Scientist: The target is a Sce7726 family protein, with this sequence: MLHEVGLKCGLVRVDVATIGSGCLHAWEVKADADTLRRLLVQELSYSAVFDRCTLVAGERHLERGRALVPSWWGVVLARAEGGGVVLEEVRPARDNPSPSPSPGATARLLWRPEMLALLESAGAARGVRSASKWRLLPRLLEVLPPAELRARVRQVVSPRRDAPRAAVPAQRQR

The starting minibinder is: MTEEERELAEVLEEMGFSEEEAEFVVQFLKFLKKRPDVEVIIIFLDGGPGEIVVLWRKGEPLPEFIKDYRELLRRYREAAQ

Predicted structure:
Amino acid sequence: MLHEVGLKCGLVRVDVATIGSGCLHAWEVKADADTLRRLLVQELSYSAVFDRCTLVAGERHLERGRALVPSWWGVVLARAEGGGVVLEEVRPARDNPSPSPSPGATARLLWRPEMLALLESAGAARGVRSASKWRLLPRLLEVLPPAELRARVRQVVSPRRDAPRAAVPAQRQR
Amino acid sequence: MTEEERELAEVLEEMGFSEEEAEFVVQFLKFLKKRPDVEVIIIFLDGGPGEIVVLWRKGEPLPEFIKDYRELLRRYREAAQ
């Protein structure tokens, strides 16, 4: 028997991504209770989209999981310790060796208003302003070069306060 | 564990995550927030065509973050009926 909310989260895979410094980074989590059955298919999907990818594996899955993902994928171990959970980086992610991640999959990171704003800025919103996100997506792919689309996706979802940051005193590692 | 992190754990348990799973998510988000290359954390929900939730943006107050997450869960619970 599955939990009602847990079933939806199980059927609705909760995937995590991070964005920063011009990098789209996917994080695939495989807890001890999860199966690795779909990991290879998931790996292909993420590797087509993201600049970096990391497997986050529970203890039961660490060795087989790390063997199933490419060497450029990062690996993080999630283990129980003292009644809590500790995360240890086993190896860092490296840049995706593919020169052209899928533009369509990258564009799915945008919300509908962001897609519409990009279409407006490109003069291509006519006829689709009331359309759903998935009807906007093909138009967006037609009118923006893939590299520009990827750059705009990173820019749209990054914190606004980063753009003029020459004088920011924050203790950010680069 | 901060108050914000405790509130997130409570939301996750309301979703049906175990205490252990919620603790993992809280610790995972802490791990991500410490990284200098992380400015935005996004989750993908596969209940619709490419639904995306911004879980955290650097510099945003927690109330916005928690409100957005709880509202998205409410929408998915209603759609599942």

All structures and binding outcomes here are predictions from a modeled interface, not measurements.

The first step is E23→G + L32→M, in the binder's second helix. E23 grazes target G84 and V85, while L32 rests against target T18 and W27. What happens?

Colleague: The pair scores below the starting sequence and is dropped. The binder shifts, G23 has no stable contact, and M32 keeps target W27 but loses T18. Glycine may weaken the helix, or methionine may fit less well than leucine.

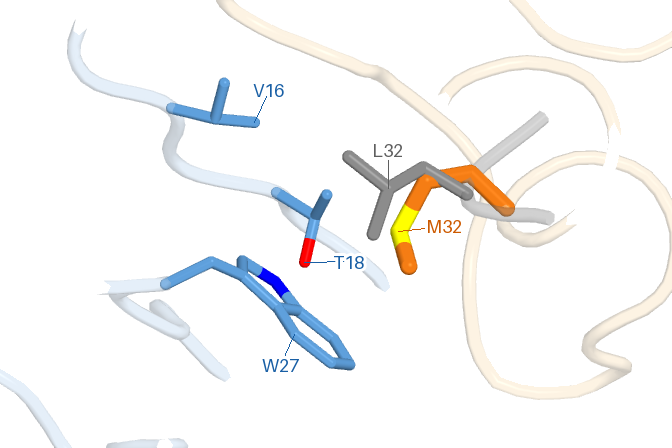
L32→M near target T18 and W27, with the old side chain gray, the new one orange and target residues blue. Here and below, any dashes link polar atoms that lie close in one sampled model; the text follows the consensus of the predictions, so the two can differ.

Scientist: What about F31→L + L32→K? Binder F31 lies against target W27, V76 and L87, and shares W27 with L32.

Colleague: That is expected to hurt badly, so the parent sequence stays. No reliable pose emerges, leaving no new contacts to read. A charged lysine on this largely nonpolar patch is a plausible cause, though the two changes aren't separated.

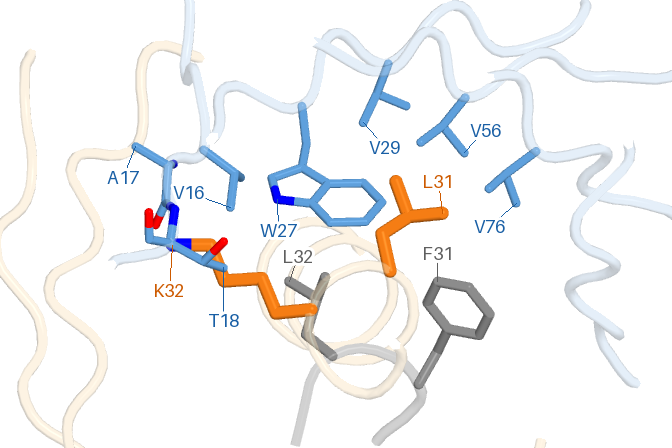
F31→L + L32→K laid onto the earlier pose, near target T18, W27 and V76.

Scientist: In the binder's first strand, D46 brushes target L11, V12 and R13, and G47 just reaches V12. How does D46→R + G47→I fare?

Colleague: It scores above the start and becomes the parent sequence. In a shifted pose, binder R46 and G48 form backbone hydrogen bonds with target R13 and L11, and binder M15 and F17 meet target V12 and V14. I47 itself makes only glancing contact. Both new residues favor strands more than aspartate and glycine do, so together they may extend the pairing with the target's strand.

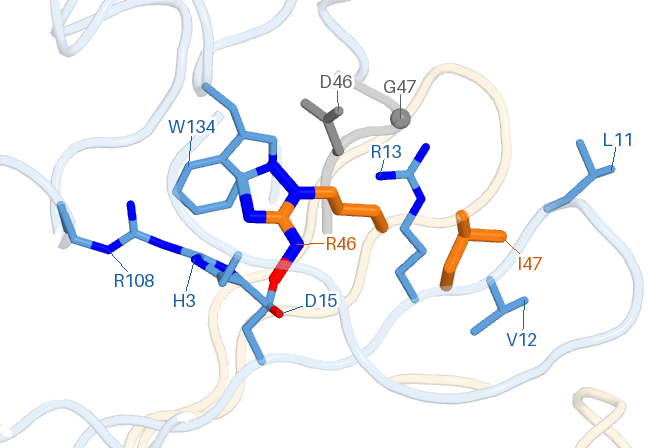
D46→R + G47→I near target L11, V12 and R13, with the old binder laid onto the new pose.

Scientist: Next is L32→H + V53→W. L32 sits on target T18 and W27, and V53, in the binder's second strand, touches target W111.

Colleague: This falls far below the parent sequence. H32 retains only target W27. W53 reaches target L109, W111 and A167, bonding to A167's backbone, but the binder moves and its M15 and F17 lose their contacts. Either the polar histidine or the bulky tryptophan could be responsible.

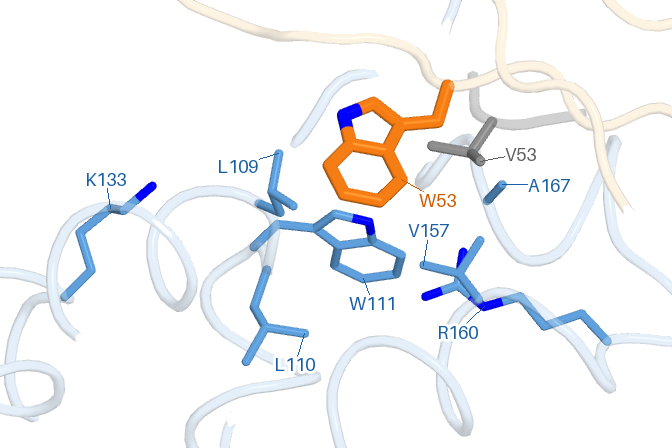
V53→W among target L109, W111 and A167.

Scientist: And E21→R, at a second-helix position with no lasting target contact?

Colleague: It scores about level and isn't kept. The pose shifts and R21 forms a salt bridge with target D34. Such bridges often add little where water competes for the charges.

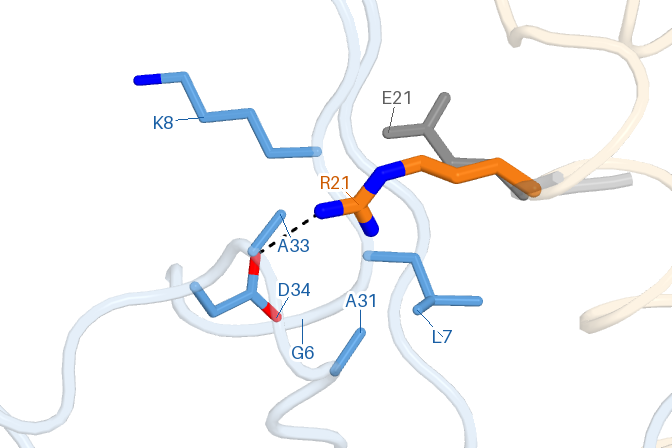
E21→R near target K8 and D34.

Scientist: What does E23→Q do, given that glutamate's light touch on target G84 and V85?

Colleague: Little change is expected, and the parent sequence stands. Q23 has no steady partner. Binder I47 gains contact with target V12, while binder G48 loses its bond to target L11. The charge at position 23 seems dispensable.

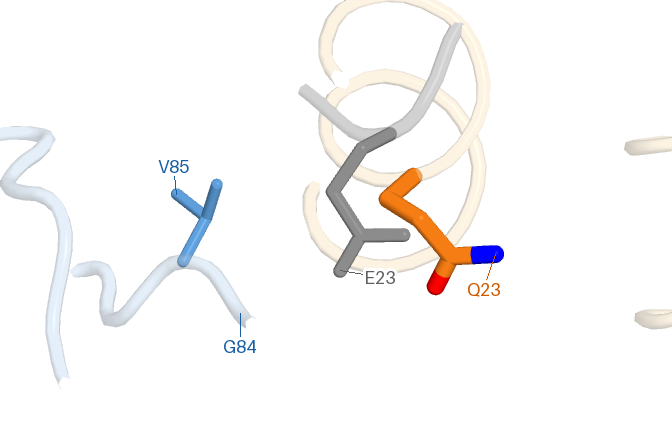
E23→Q beside target G84 and V85.

Scientist: Now I42→A + I52→P. Binder I42 pairs its backbone with target A17 and lays its side chain on A17 and I19. I52, in the second strand, skims target A166.

Colleague: The pair is expected to hurt greatly and is discarded. A42 keeps the backbone bond but loses the side-chain contacts, and P52 has no stable contact. The pose shifts, and binder V40 loses its backbone bond to target I19. Alanine may leave a gap, and proline, lacking an amide hydrogen, may disrupt the binder's own sheet.

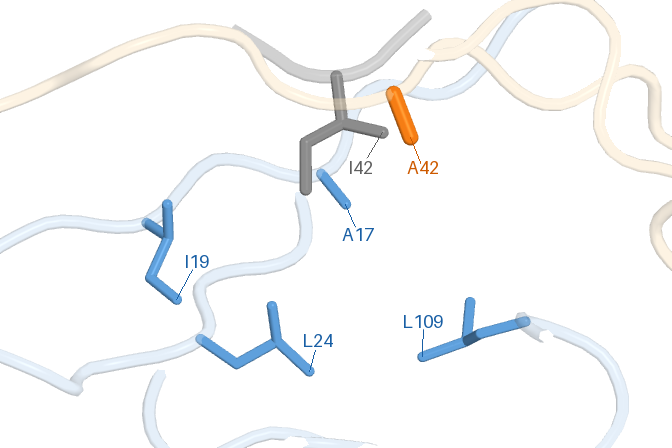
I42→A beside target A17 and I19.

Scientist: How about M15→L + F44→Y? M15, in the first helix, touches target V12. F44, in the first strand, bonds to target D15's backbone and leans on D15 and L109.

Colleague: It roughly ties with the parent sequence, which stays. L15 still meets target V12, and Y44 keeps both interactions with target D15 but loses L109. Binder F65 picks up target P164. Both changes are conservative, which probably explains the tolerance.

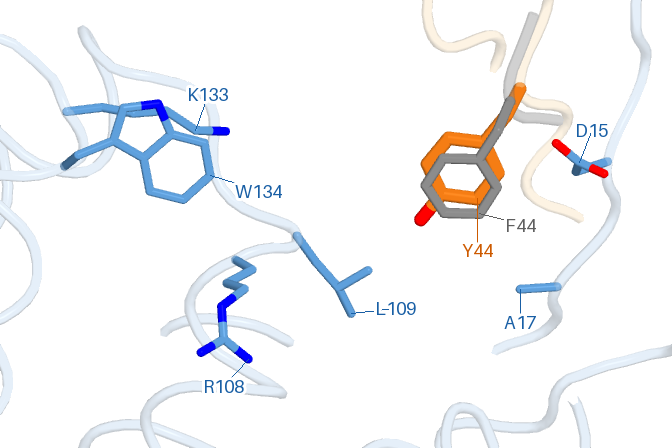
F44→Y near target D15 and L109.

Scientist: F24, on the binder's second helix, nestles among target V29, V56, A78 and V85. What comes of F24→Q?

Colleague: It scores about the same and isn't carried forward. The binder shifts, and Q24 holds only target V85. The contacts don't explain why giving up so much hydrophobic packing costs so little.

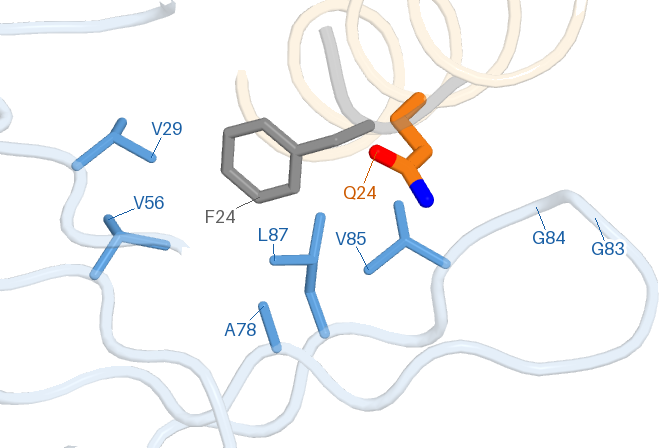
F24→Q among target V29, V56, A78 and V85.

Scientist: Then Q27→E + L72→F. Binder Q27 touches target V85, while L72, in the third helix, has no regular target partner.

Colleague: No real difference is expected, so neither is kept. The pose moves, but E27 still meets target V85 and F72 finds no partner. Glutamate's resemblance in shape to glutamine probably preserves the contact.

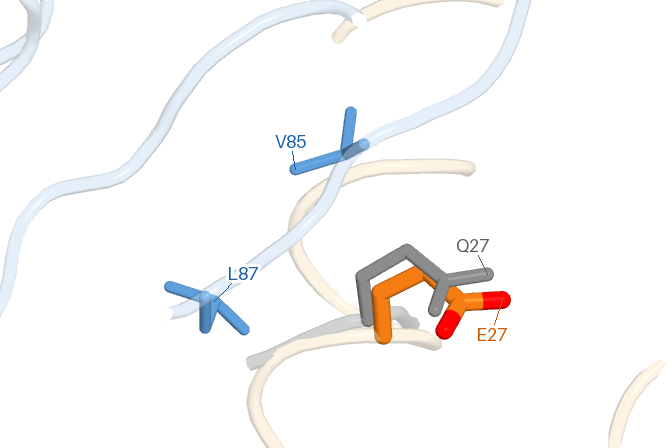
Q27→E near target V85 and L87.

Scientist: What of F31→D + R46→K? Binder F31 covers target W27, V76 and L87, and R46 has its backbone bond to target R13.

Colleague: That scores below the parent sequence. K46 keeps the bond, lies against target R13 and adds a salt bridge to D15. However, D31 retains only target L87, and binder L32 loses target T18. I suspect the cost lies in putting a carboxylate against a hydrophobic surface, though this pair alone can't establish that.

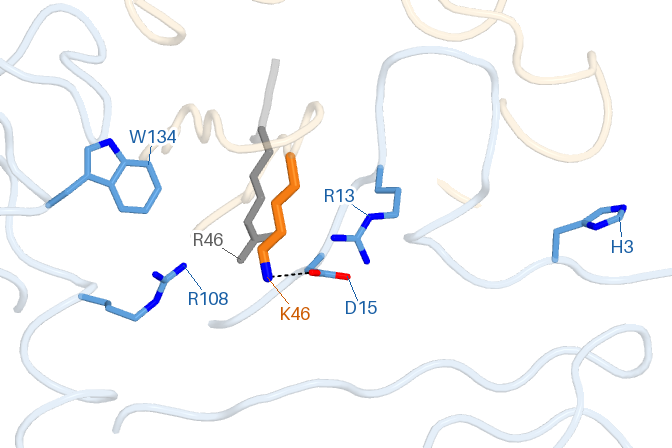
R46→K near target R13 and D15.

Scientist: Binder E64 is in a loop, with no persistent target contact. How does E64→M score?

Colleague: About even, leaving the parent sequence in place. M64 has no steady contact either. As the pose shifts, binder I41 and I43 gain target T18 and V16, while binder M15 and F17 lose target V12 and V14. These exchanges may cancel out.

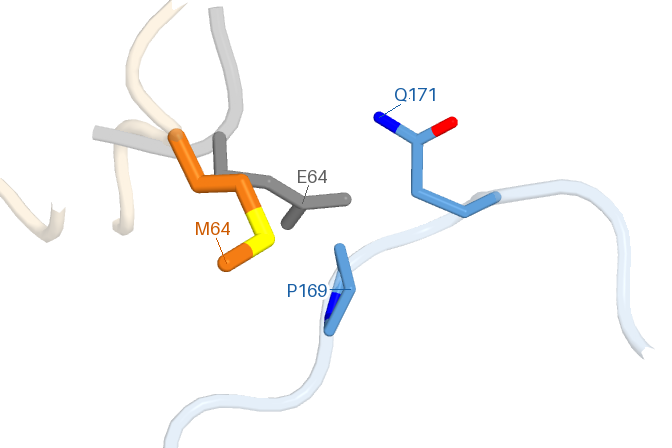
E64→M near target P169 and Q171, with the old binder laid onto the new pose.

Scientist: Consider I47→R + L55→R. Binder I47 lightly touches target L11 and V12, and L55, in the second strand, rests on target R160.

Colleague: The pair is expected to be neutral and isn't adopted. R47 settles against target L11 and V12, while R55 reaches target W111 and V157 and forms a salt bridge with E114. The cost of confining two flexible, charged side chains may offset those gains.

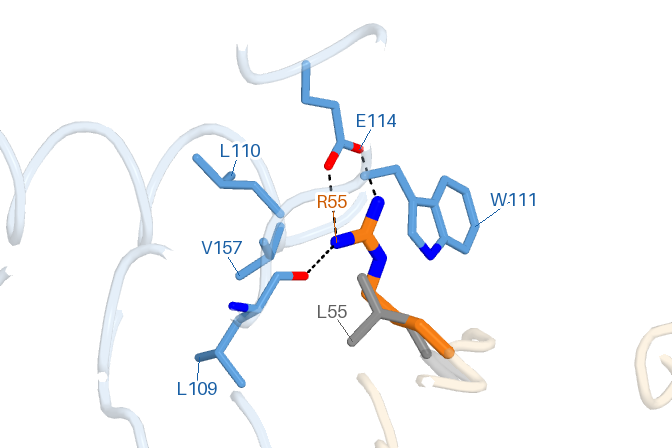
L55→R near target W111, E114 and V157, with the old binder laid onto the new pose.

Scientist: And F31→V + V40→I? F31's ring meets target W27, V76 and L87, while binder V40 pairs its backbone with target I19.

Colleague: It scores close to the parent sequence, which is retained. I40 keeps the backbone bond. V31 touches only target L87, as aspartate did, and binder L32 again loses target T18. Those losses therefore needn't be costly, and staying nonpolar may matter more at position 31 than having a ring.

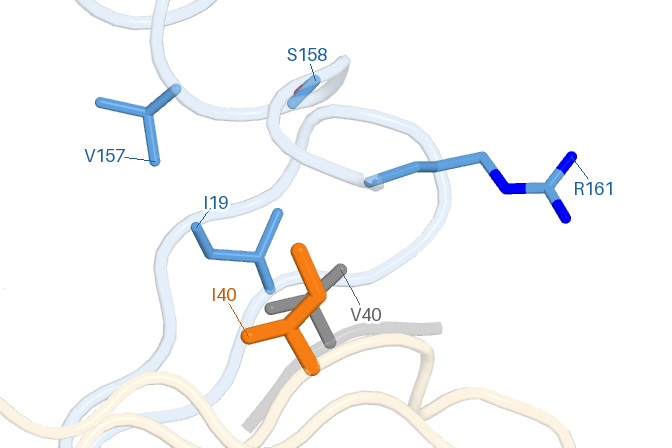
V40→I near target I19 and S158.

Scientist: Next comes E23→S + I42→A. Binder E23 is at the fringe of target G84 and V85, and I42 sits on target A17 and I19.

Colleague: This scores far below the parent sequence, and no dependable pose is predicted. Both variants carrying I42→A drop steeply, which suggests that isoleucine anchors the strand, although the change never appears alone.

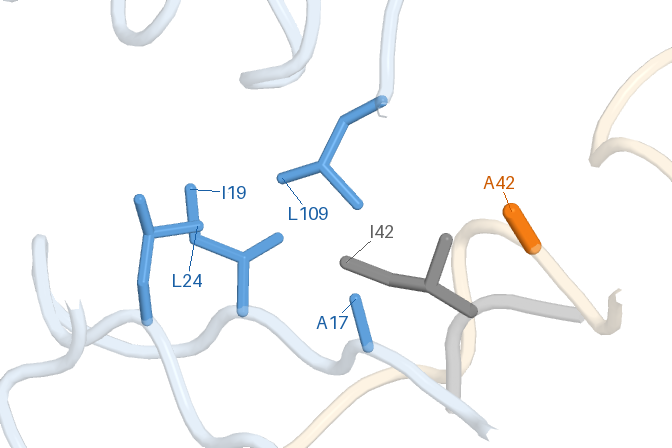
I42→A near target A17, I19 and L24.

Scientist: What about L72→M, where the binder's leucine has no steady hold on the target?

Colleague: The prediction is essentially unchanged, and leucine stays. M72 has no stable contact either, so this position seems to accept various large hydrophobic residues.

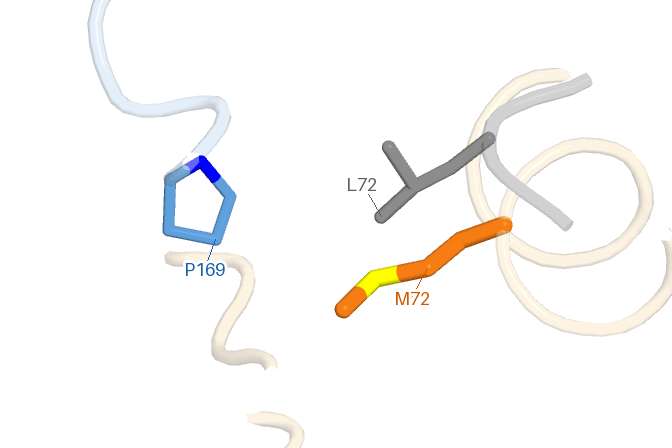
L72→M with target P169, the old binder laid onto the new pose.

Scientist: And R46→K by itself, at the backbone bond to target R13?

Colleague: It scores on a par with the parent sequence and isn't kept. The pose shifts, K46 keeps the bond and rests against target R13, and binder V25 meets target L7. Since lysine alone is tolerated, F31→D is the likely source of the earlier pair's decline.

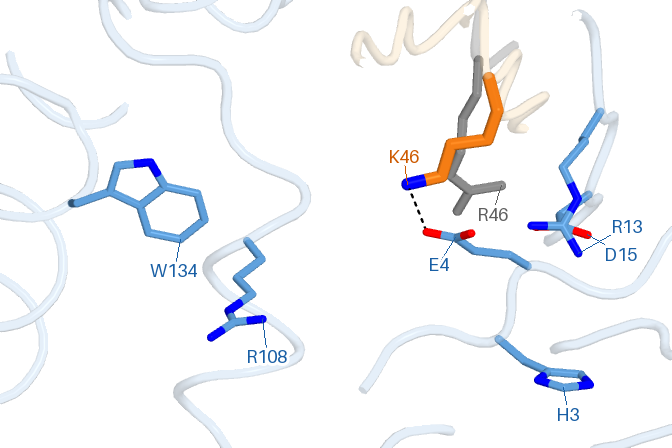
R46→K beside target R13, D15 and R108.

Scientist: What happens with F44→R? The binder's phenylalanine touches target D15 and L109, with a backbone bond to D15.

Colleague: It is expected to help, and it joins the parent sequence. R44 keeps that bond and adds a hydrogen bond to the backbone of target V156. In the shifted pose, binder E39 bonds to target S21's backbone, binder I42 meets target S158, and binder E51 meets target W111. Arginine's reach and hydrogen-bond donors may tie the strand to a second part of the target, a link not seen with phenylalanine or tyrosine.

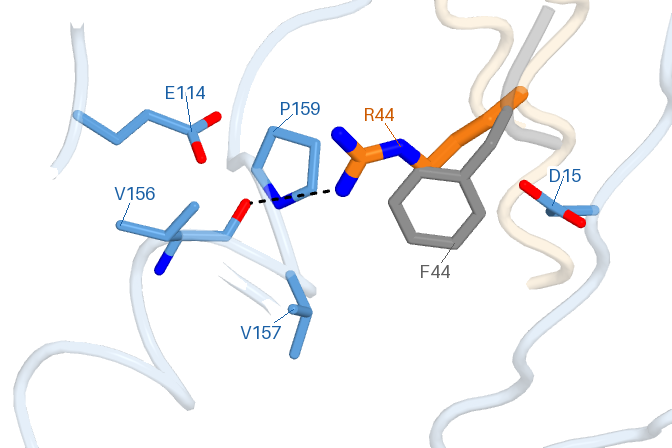
F44→R near target D15 and V156, with the old binder laid onto the new pose.

Scientist: Which design comes out best overall?

Colleague: The one carrying F44→R + D46→R + G47→I, which scores above the start and has a confidently predicted interface: MTEEERELAEVLEEMGFSEEEAEFVVQFLKFLKKRPDVEVIIIRLRIGPGEIVVLWRKGEPLPEFIKDYRELLRRYREAAQ

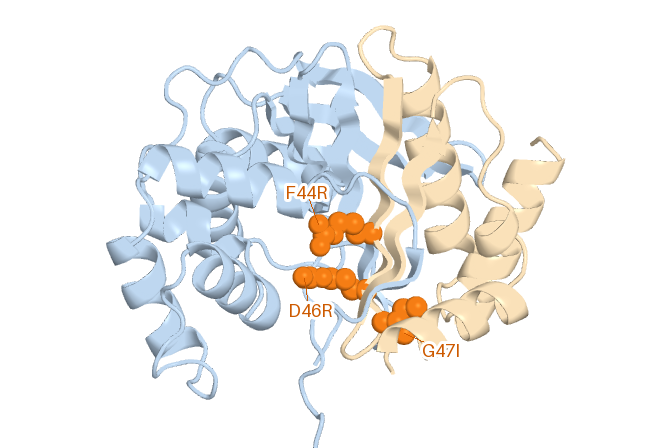
The whole final complex, with the target pale blue, the binder pale orange, and the side chains from F44→R, D46→R and G47→I as orange spheres.

Scientist: So what does this target want from a binder?

Colleague: The predictions favor a binder strand whose backbone pairs with target R13, D15, A17 and I19. Along it, they favor a substantial hydrophobic side chain like isoleucine at 42, arginine at 44 reaching target V156, and strand-friendly residues at 46 and 47. Those two helped as a pair, and lysine at 46 or arginine at 47 is tolerated.

They also favor a nonpolar helix face against the target surface around W27, V56 and L87. Binder F28 sits there but is untested. Leucine looks preferable at 32, since every variant replacing it scores lower, though each carries a second change. Position 31 appears to accept valine, and 24 even accepts glutamine.

The predictions argue against charge at binder position 31, polar replacements at 32, shrinking 42, and possibly proline or extra bulk at 52 and 53. Added salt bridges and changes away from the interface bring no clear gain in predicted binding.